Student: The target is the bacterial ribosome assembly RNA-binding protein YhbY: MDELEGFQRRHLRSLAHPLRPVVMIGKEGLTEAVLAKTDQELLAHELIKVRFGDWKEEKRALLAEMAEKLLAEVVGVVGHVGILFRQNREPKKRKIRVPARPRAQAGRAGGGGGAGS

The starting nanobody is: EVQLVESGGGLVQAGDSLRLSCTASGRTLSNYYVAWFRQAPGKEREFVSVIKPSDGSTDYADSVRGRFSISADSAKNTVYLQMNSLKPEDTAVYYCAVIPAIGPRDYRESDVYYHWGQGTQVTVSS

This is the structural model for those sequences.
Amino acid sequence: MDELEGFQRRHLRSLAHPLRPVVMIGKEGLTEAVLAKTDQELLAHELIKVRFGDWKEEKRALLAEMAEKLLAEVVGVVGHVGILFRQNREPKKRKIRVPARPRAQAGRAGGGGGAGS
Amino acid sequence: EVQLVESGGGLVQAGDSLRLSCTASGRTLSNYYVAWFRQAPGKEREFVSVIKPSDGSTDYADSVRGRFSISADSAKNTVYLQMNSLKPEDTAVYYCAVIPAIGPRDYRESDVYYHWGQGTQVTVSS
Repeated sequence: MDELEGFQRRHLRSLAHPLRPVVMIGKEGLTEAVLAKTDQELLAHELIKVRFGDWKEEKRALLAEMAEKLLAEVVGVVGHVGILFRQNREPKKRKIRVPARPRAQAGRAGGGGGAGS
Repeated sequence: EVQLVESGGGLVQAGDSLRLSCTASGRTLSNYYVAWFRQAPGKEREFVSVIKPSDGSTDYADSVRGRFSISADSAKNTVYLQMNSLKPEDTAVYYCAVIPAIGPRDYRESDVYYHWGQGTQVTVSS
């Protein structure tokens, strides 16, 4: 899967800053119910925050597993909160713009593509 | 990163059989609905079959029901499409694709699929 570029992550993190976590990961970890809730929140909002308890070492691994199972991208981790992004496949349902991914290599490397985040 | 690799395509005669494979690297296919779609020249990509490897449930397009069979081998992280009684109208590039296997999904709609293989050509001559 294509990973987000650094400028795209910075842009998405900026958009995520005022959001509240909508998914909570408890002691039981990534239960089926947690994954189903996360999927629903990604479908509804595309960009979401997930709160973890005190598993600092495991939170990045758990977040990666969530992203894998849900075909989402990890945008970042701030404290005990992970940020996930999954753009809706249907253009009419998209809510979050991601700064342009070049269809060719030309524009992205030239430095004009950053959102300024 | 996830990659889906289709294989098993080729040139066959009407009435022949082929078995297509879809193998994922770095990801466990049992996490997903795994579907086959096909695209003939000048046509839109159309649904062929889907499997949910976690419970073995399957579905088929009417045009292939009874001739094609989809299955999964979780140990090999591979989904198969057994295509029997092939017809010239089955000629297409066949793609595998995945979406999360969480809750109900509109798995017949190609626009909801997040990851696609590069495809494998199946050509059925008369």

Tutor: All structures and outcomes here are computed predictions, untested by experiment.

Student: Numbering each chain sequentially, the first step makes the nanobody swaps N31W and V98I. N31 in CDR1 grazes target E68 and K69, while V98 in CDR3 rests on target L71. What happens?

Tutor: The pair is predicted to strengthen binding and becomes the baseline. W31 lies against target K69, and I98 stays on L71. Larger nonpolar side chains probably bury more surface, though neither swap can take sole credit.

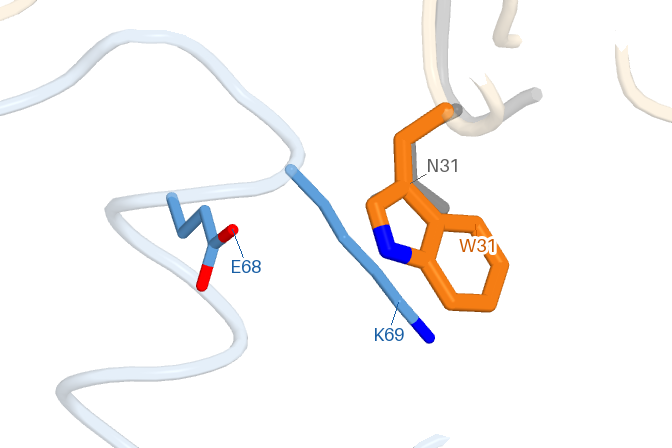
N31W beside target E68 and K69, with the old side chain gray, the new one orange and target residues blue. In every panel, a dashed line is a polar contact in that particular model; the text goes by what most predictions agree on, which may be fewer bonds.

Student: What about T28N and Y32D in CDR1? T28 has no stable contact; Y32 hydrogen-bonds to the target's E68 backbone and covers K69 and L71.

Tutor: The modelled interaction gets much weaker, so the baseline stays. Neither new residue holds a contact, and W31 leaves target K69. Aspartate probably makes a poor cover for a leucine.

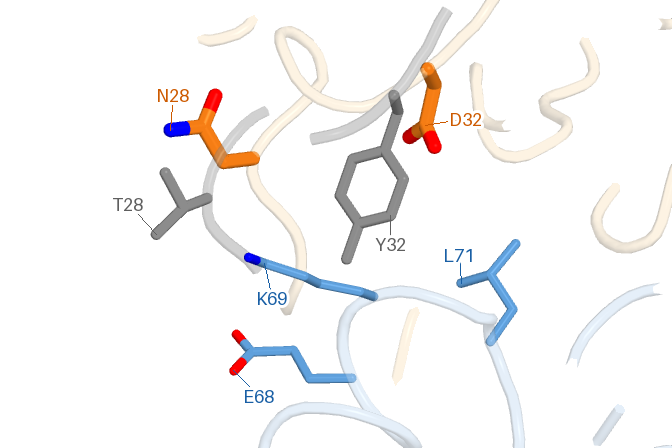
Y32D and T28N with target E68, K69 and L71.

Student: And Y114R with H115K in CDR3? Y114 contacts target L71 and hydrogen-bonds to R86; H115 touches target M1 and L71.

Tutor: They are expected to reduce affinity and are dropped. R114 still reaches target L71 and R86 but puts positive charge beside the latter, while K115 only brushes target M1. Repulsion and lost packing may both contribute.

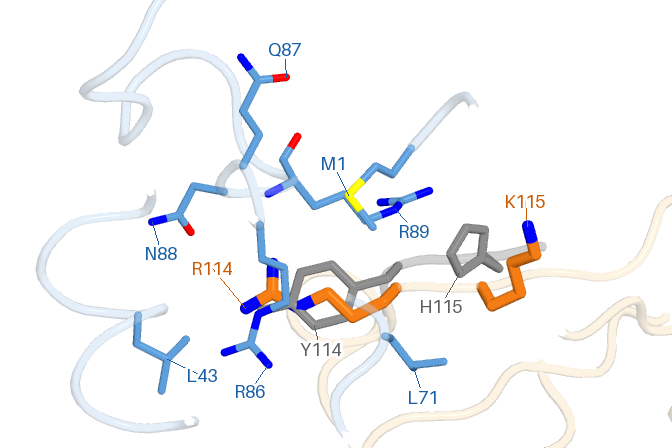
Y114R and H115K with target M1, L71 and R86.

Student: Next come R27S, P100V and I102L. R27 in CDR1 meets target E68. In CDR3, P100 sits on target L70 and L71, and I102 on target L35, A36 and L70.

Tutor: This is a far poorer predicted binder, and it is set aside. It has no reliable placement, so contacts cannot explain why. Losing proline's rigidity is one possibility.

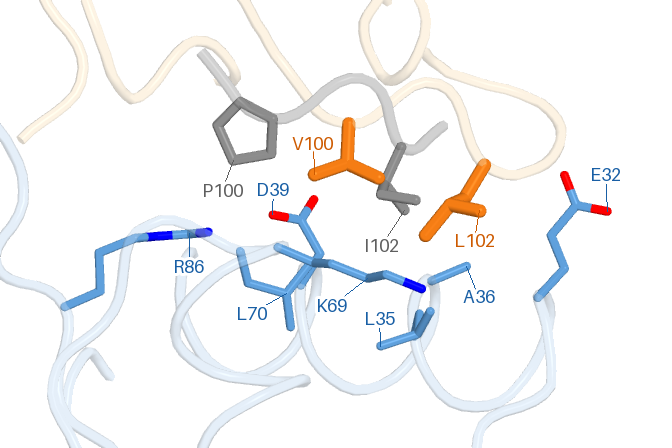
I102L and P100V with target L35, A36 and L70.

Student: How do R27N, Y32W and Y113E fare? R27 touches target E68, Y32 spans target E68, K69 and L71, and the backbone of CDR3's Y113 hydrogen-bonds to target R89.

Tutor: The calculation strongly disfavors them, leaving the baseline unchanged. The complex is too uncertain to blame any one swap.

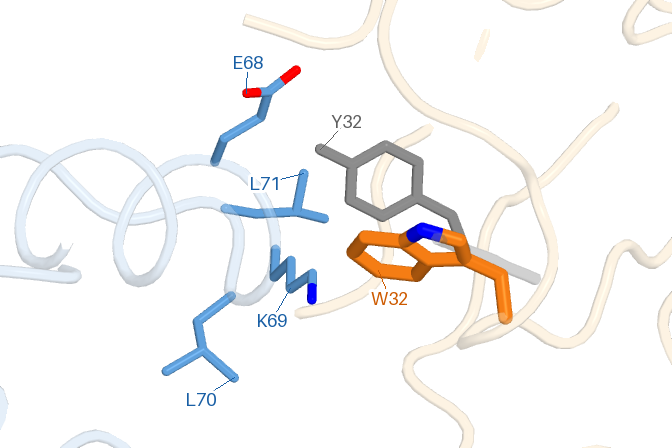
Y32W with target E68, K69, L70 and L71.

Student: What of P100F and Y114M? P100 lies on target L70 and L71, and Y114 on target L71 and R86.

Tutor: Predicted binding weakens sharply, and neither is kept. No dependable arrangement emerges. Phenylalanine may not fit where the compact proline sits, but that is conjecture.

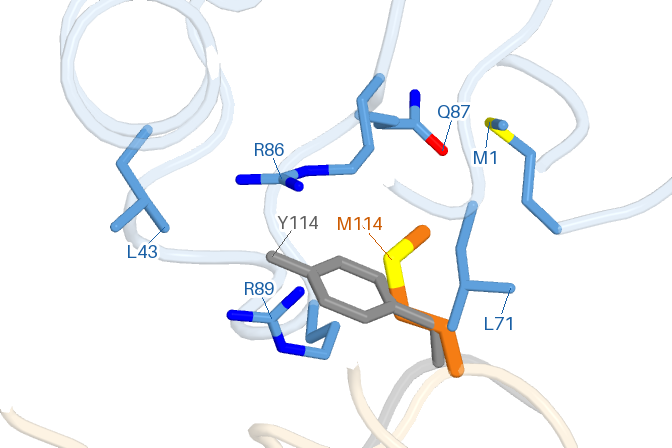
Y114M with target L43, L71 and R86.

Student: Then W31Q and Y113D? W31 leans on target K69, and Y113's backbone bonds to target R89.

Tutor: Expected affinity falls steeply, so the baseline holds. The binding geometry is unresolved; losing either aromatic ring, or adding the charge, could be responsible.

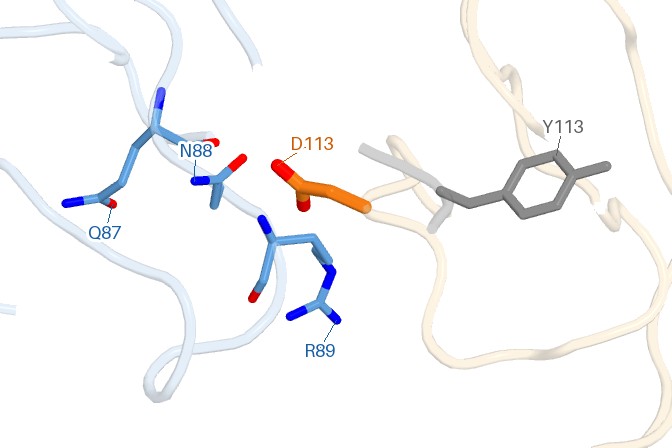
Y113D, overlaid on the earlier design's pose, with target Q87, N88 and R89.

Student: What happens with Y32F, P100L and D111S? Y32 bonds to the target's E68 backbone and covers K69 and L71, P100 rests on target L70 and L71, and CDR3's D111 lies near the like-charged target E90.

Tutor: They are predicted to weaken binding greatly, and none is retained. The nanobody's position is too uncertain for contacts to explain it. Valine, phenylalanine and leucine at binder 100 all accompany large losses, suggesting that proline shapes the loop, though it never changes alone.

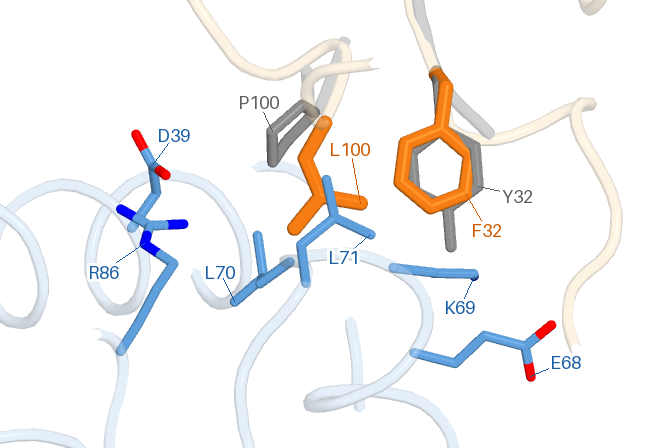
P100L and Y32F, overlaid on the earlier design's pose, with target E68, K69, L70 and L71.

Student: Consider I98V, R105Q and D111E in CDR3. I98 touches target L71, R105 forms a salt bridge with target D39 near R86, and D111 sits near target E90.

Tutor: The modelled interaction gets weaker, and the swaps are discarded. Q105 loses the bridge, V98 only skims target L71, and E111 still faces a like charge. The missing bridge is a plausible cause, though it is not isolated.

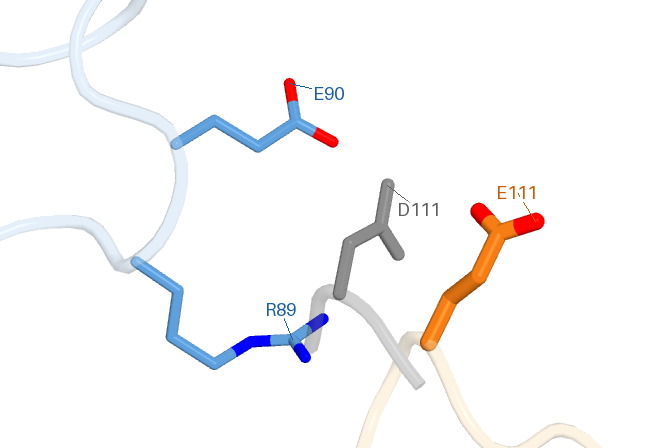
D111E with target R89 and E90.

Student: How about R27N, I102V and Y114L? R27 contacts target E68, I102 contacts target L35, A36 and L70, and Y114 contacts target L71 and R86.

Tutor: Together they are expected to enhance affinity, and they enter the baseline. N27 grazes target E68 and L71, V102 meets target A36, D39 and L70, and L114 keeps tyrosine's packing partners without its hydrogen bond. Binder D111 gains a salt bridge to target K93, and binder W116 reaches target R89 as Y113 loses its bond there. Compact aliphatic side chains may help the loop settle.

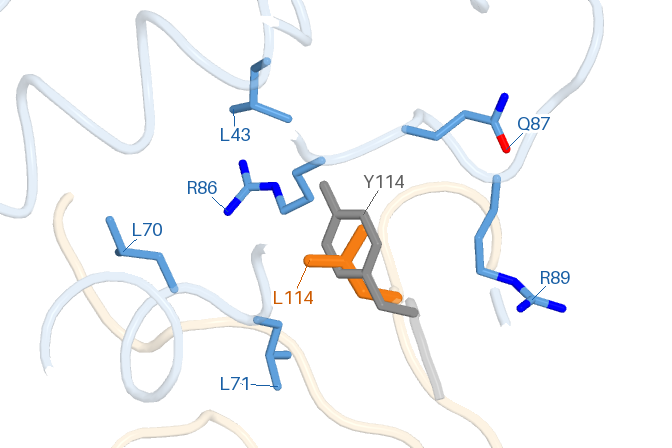
Y114L with target L71, R86 and R89.

Student: What do I99M and D106N do in CDR3? I99 brushes target L71, and D106 has no lasting contact.

Tutor: Predicted binding is essentially unchanged, so the baseline stands. M99 also just brushes the leucine and N106 finds no partner, suggesting that both positions are peripheral.

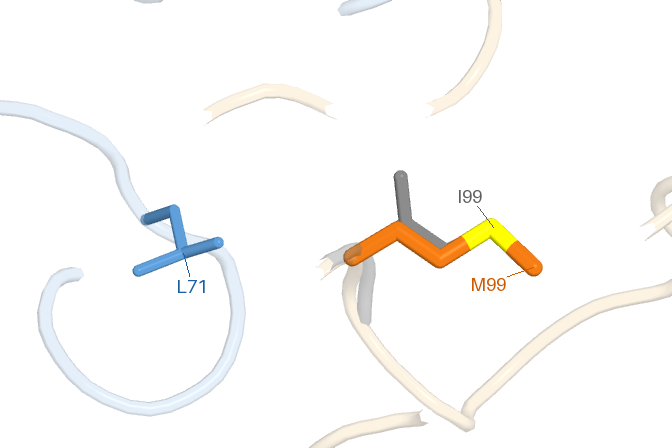
I99M with target L71.

Student: And Y32L, I99M and P104S? Y32 bonds to the target's E68 backbone and covers K69 and L71. I99 skims target L71, while CDR3's P104 has no regular partner.

Tutor: This is a better predicted binder, and all three swaps carry forward. L32 rests on target L71, while M99 and S104 add no contacts. Binder N27 now bonds to the target's E68 backbone and touches L71, and binder E1 meets target D2, although the bridge to target K93 disappears. Leucine may preserve the useful hydrophobic contact while N27 takes over the hydrogen bond.

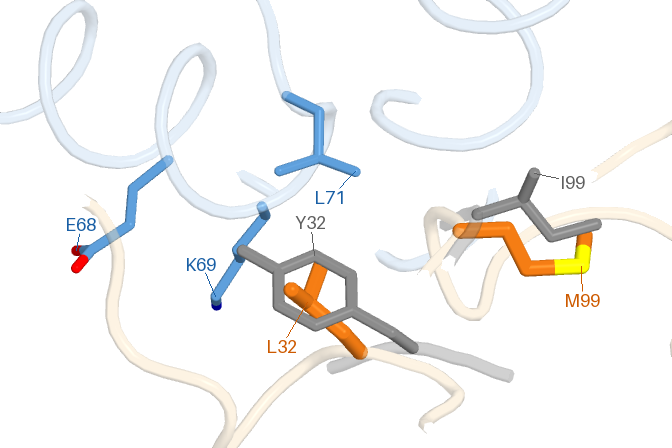
Y32L and I99M with target E68, K69 and L71.

Student: The next step is T28I, G103F and Y113F. T28 now touches target E68 and bonds to it through its backbone. G103 in CDR3 grazes target A36, and Y113 grazes target R89.

Tutor: They are heavily disfavored by the calculation and left behind. Without a trustworthy model of the complex, the cause stays open.

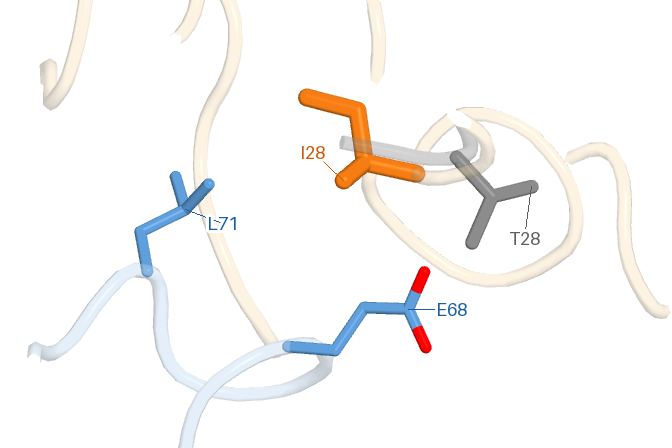
T28I, overlaid on the earlier design's pose, with target E68 and L71.

Student: What about I98V, V102L and G103T? I98 sits on target L71, V102 on target L35, A36, D39 and L70, and G103 lies near target A36.

Tutor: Expected affinity stays about level, and the baseline remains. T103 hydrogen-bonds to target E32 and V98 keeps its partner, but L102 loses target L70 and binder P100 loses target L71. Gains and losses may cancel.

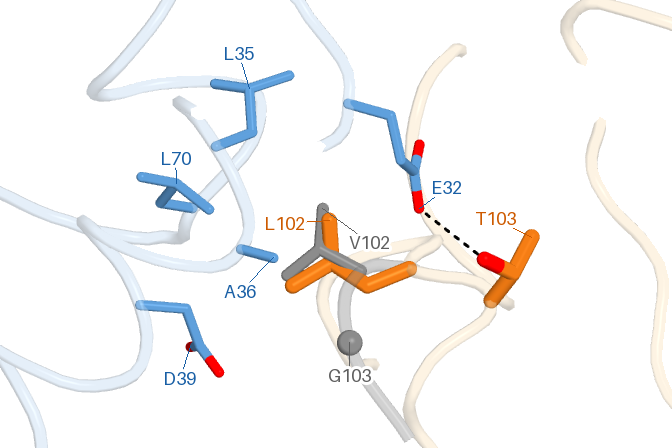
V102L and G103T with target E32, L35, A36, D39 and L70.

Student: Then T28N, R105S and L114G? T28 bonds to target E68, R105 pairs with target D39 and touches L43, and L114 covers target L71 and R86.

Tutor: These are predicted to weaken binding and are not adopted. N28 and G114 make only glancing contacts, and S105 holds none. Shortening 105 and 114 probably costs both charge pairing and buried surface.

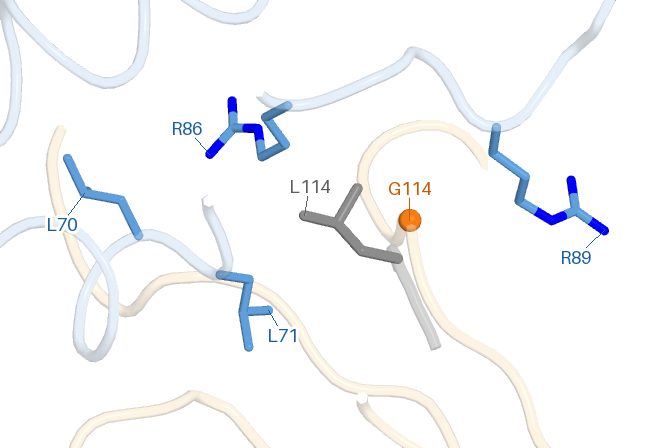
L114G with target L70, L71, R86 and R89.

Student: How do N27Y, T28Y and L32F compare? N27 and T28 hydrogen-bond with target E68, while N27 and L32 touch target L71.

Tutor: They give a poorer predicted binder, so nothing carries forward. F32 contacts target K69 and L71, but neither tyrosine finds a stable partner. The bulky rings may disrupt CDR1's fit around target E68.

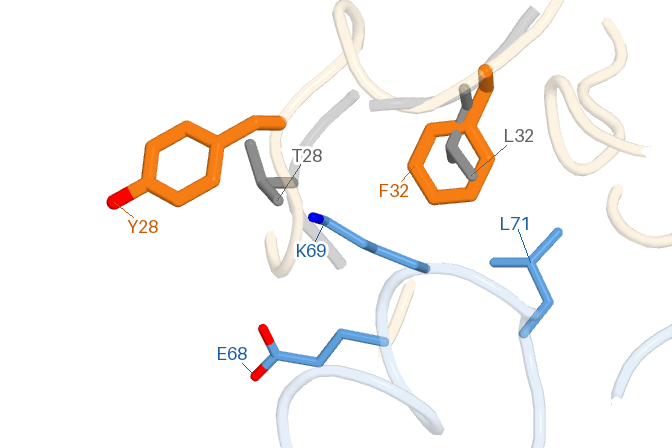
L32F and T28Y with target E68, K69 and L71.

Student: What follows from I98G, V102Q and L114T? I98 and L114 share target L71, L114 also meets target R86, and V102 covers target L35, A36, D39 and L70.

Tutor: The modelled interaction becomes far weaker, and the baseline is retained. The nanobody cannot be placed with confidence. Removing three hydrophobic side chains plausibly strips the interface's core.

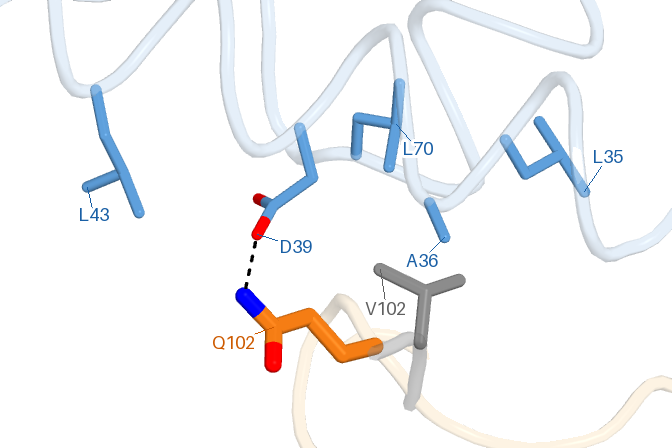
V102Q with target L35, A36, D39, L43 and L70.

Student: And T28I, V102I and G103E? T28 bonds to target E68, V102 covers that same patch, and G103 skims target A36.

Tutor: They are expected to reduce affinity greatly and are rejected. E103 lands near target E32, suggesting repulsion. I28 still touches target E68, but both it and N27 lose their hydrogen bonds there, and I102 misses target L70. Earlier baselines carry isoleucine at 102, so the other swaps seem likelier causes.

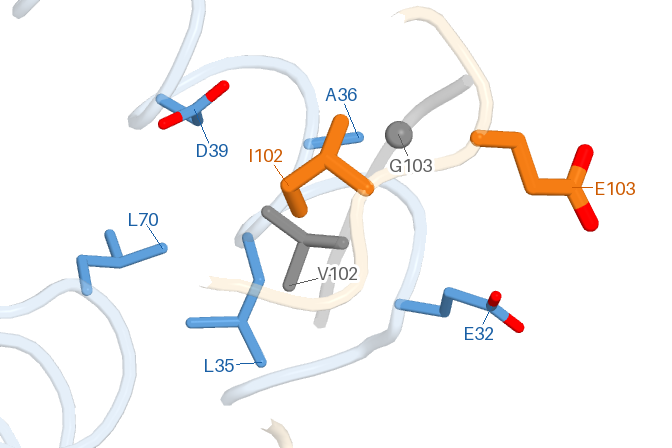
V102I and G103E with target E32, L35, A36, D39 and L70.

Student: Which design comes out best overall?

Tutor: It carries R27N, N31W, Y32L, V98I, I99M, I102V, P104S and Y114L, and is a far better predicted binder than the start, with a confidently modelled interface: EVQLVESGGGLVQAGDSLRLSCTASGNTLSWLYVAWFRQAPGKEREFVSVIKPSDGSTDYADSVRGRFSISADSAKNTVYLQMNSLKPEDTAVYYCAIMPAVGSRDYRESDVYLHWGQGTQVTVSS

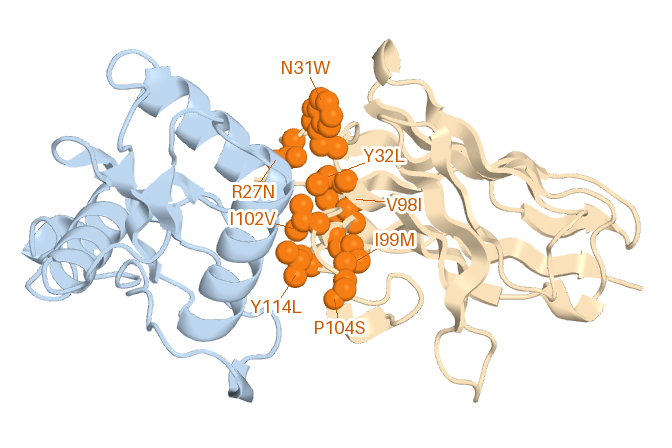
The final complex, with the target pale blue, the binder pale orange and side chains that differ from the start as orange spheres.

Student: So what does this target want from a binder?

Tutor: The predictions favor hydrophobic cover for target L71, supplied by binder L32, I98, P100 and L114, with H115 alongside. They also favor an aliphatic residue at binder 102 against target L35, A36 and L70, and arginine at binder 105 to pair with target D39. In CDR1, small polar N27 and T28 hydrogen-bond with target E68, while W31 lies on target K69. The tyrosine hydrogen bonds at binder 32 and 114 appear dispensable when leucine keeps the packing.

Because the swaps come in groups, these preferences are inferences. The calculation disfavors combinations that replace binder P100 or R105, put charge at 32 or 114, strip the hydrophobic core, crowd 27 and 28 with rings, or bring an acidic residue at 103 close to target E32.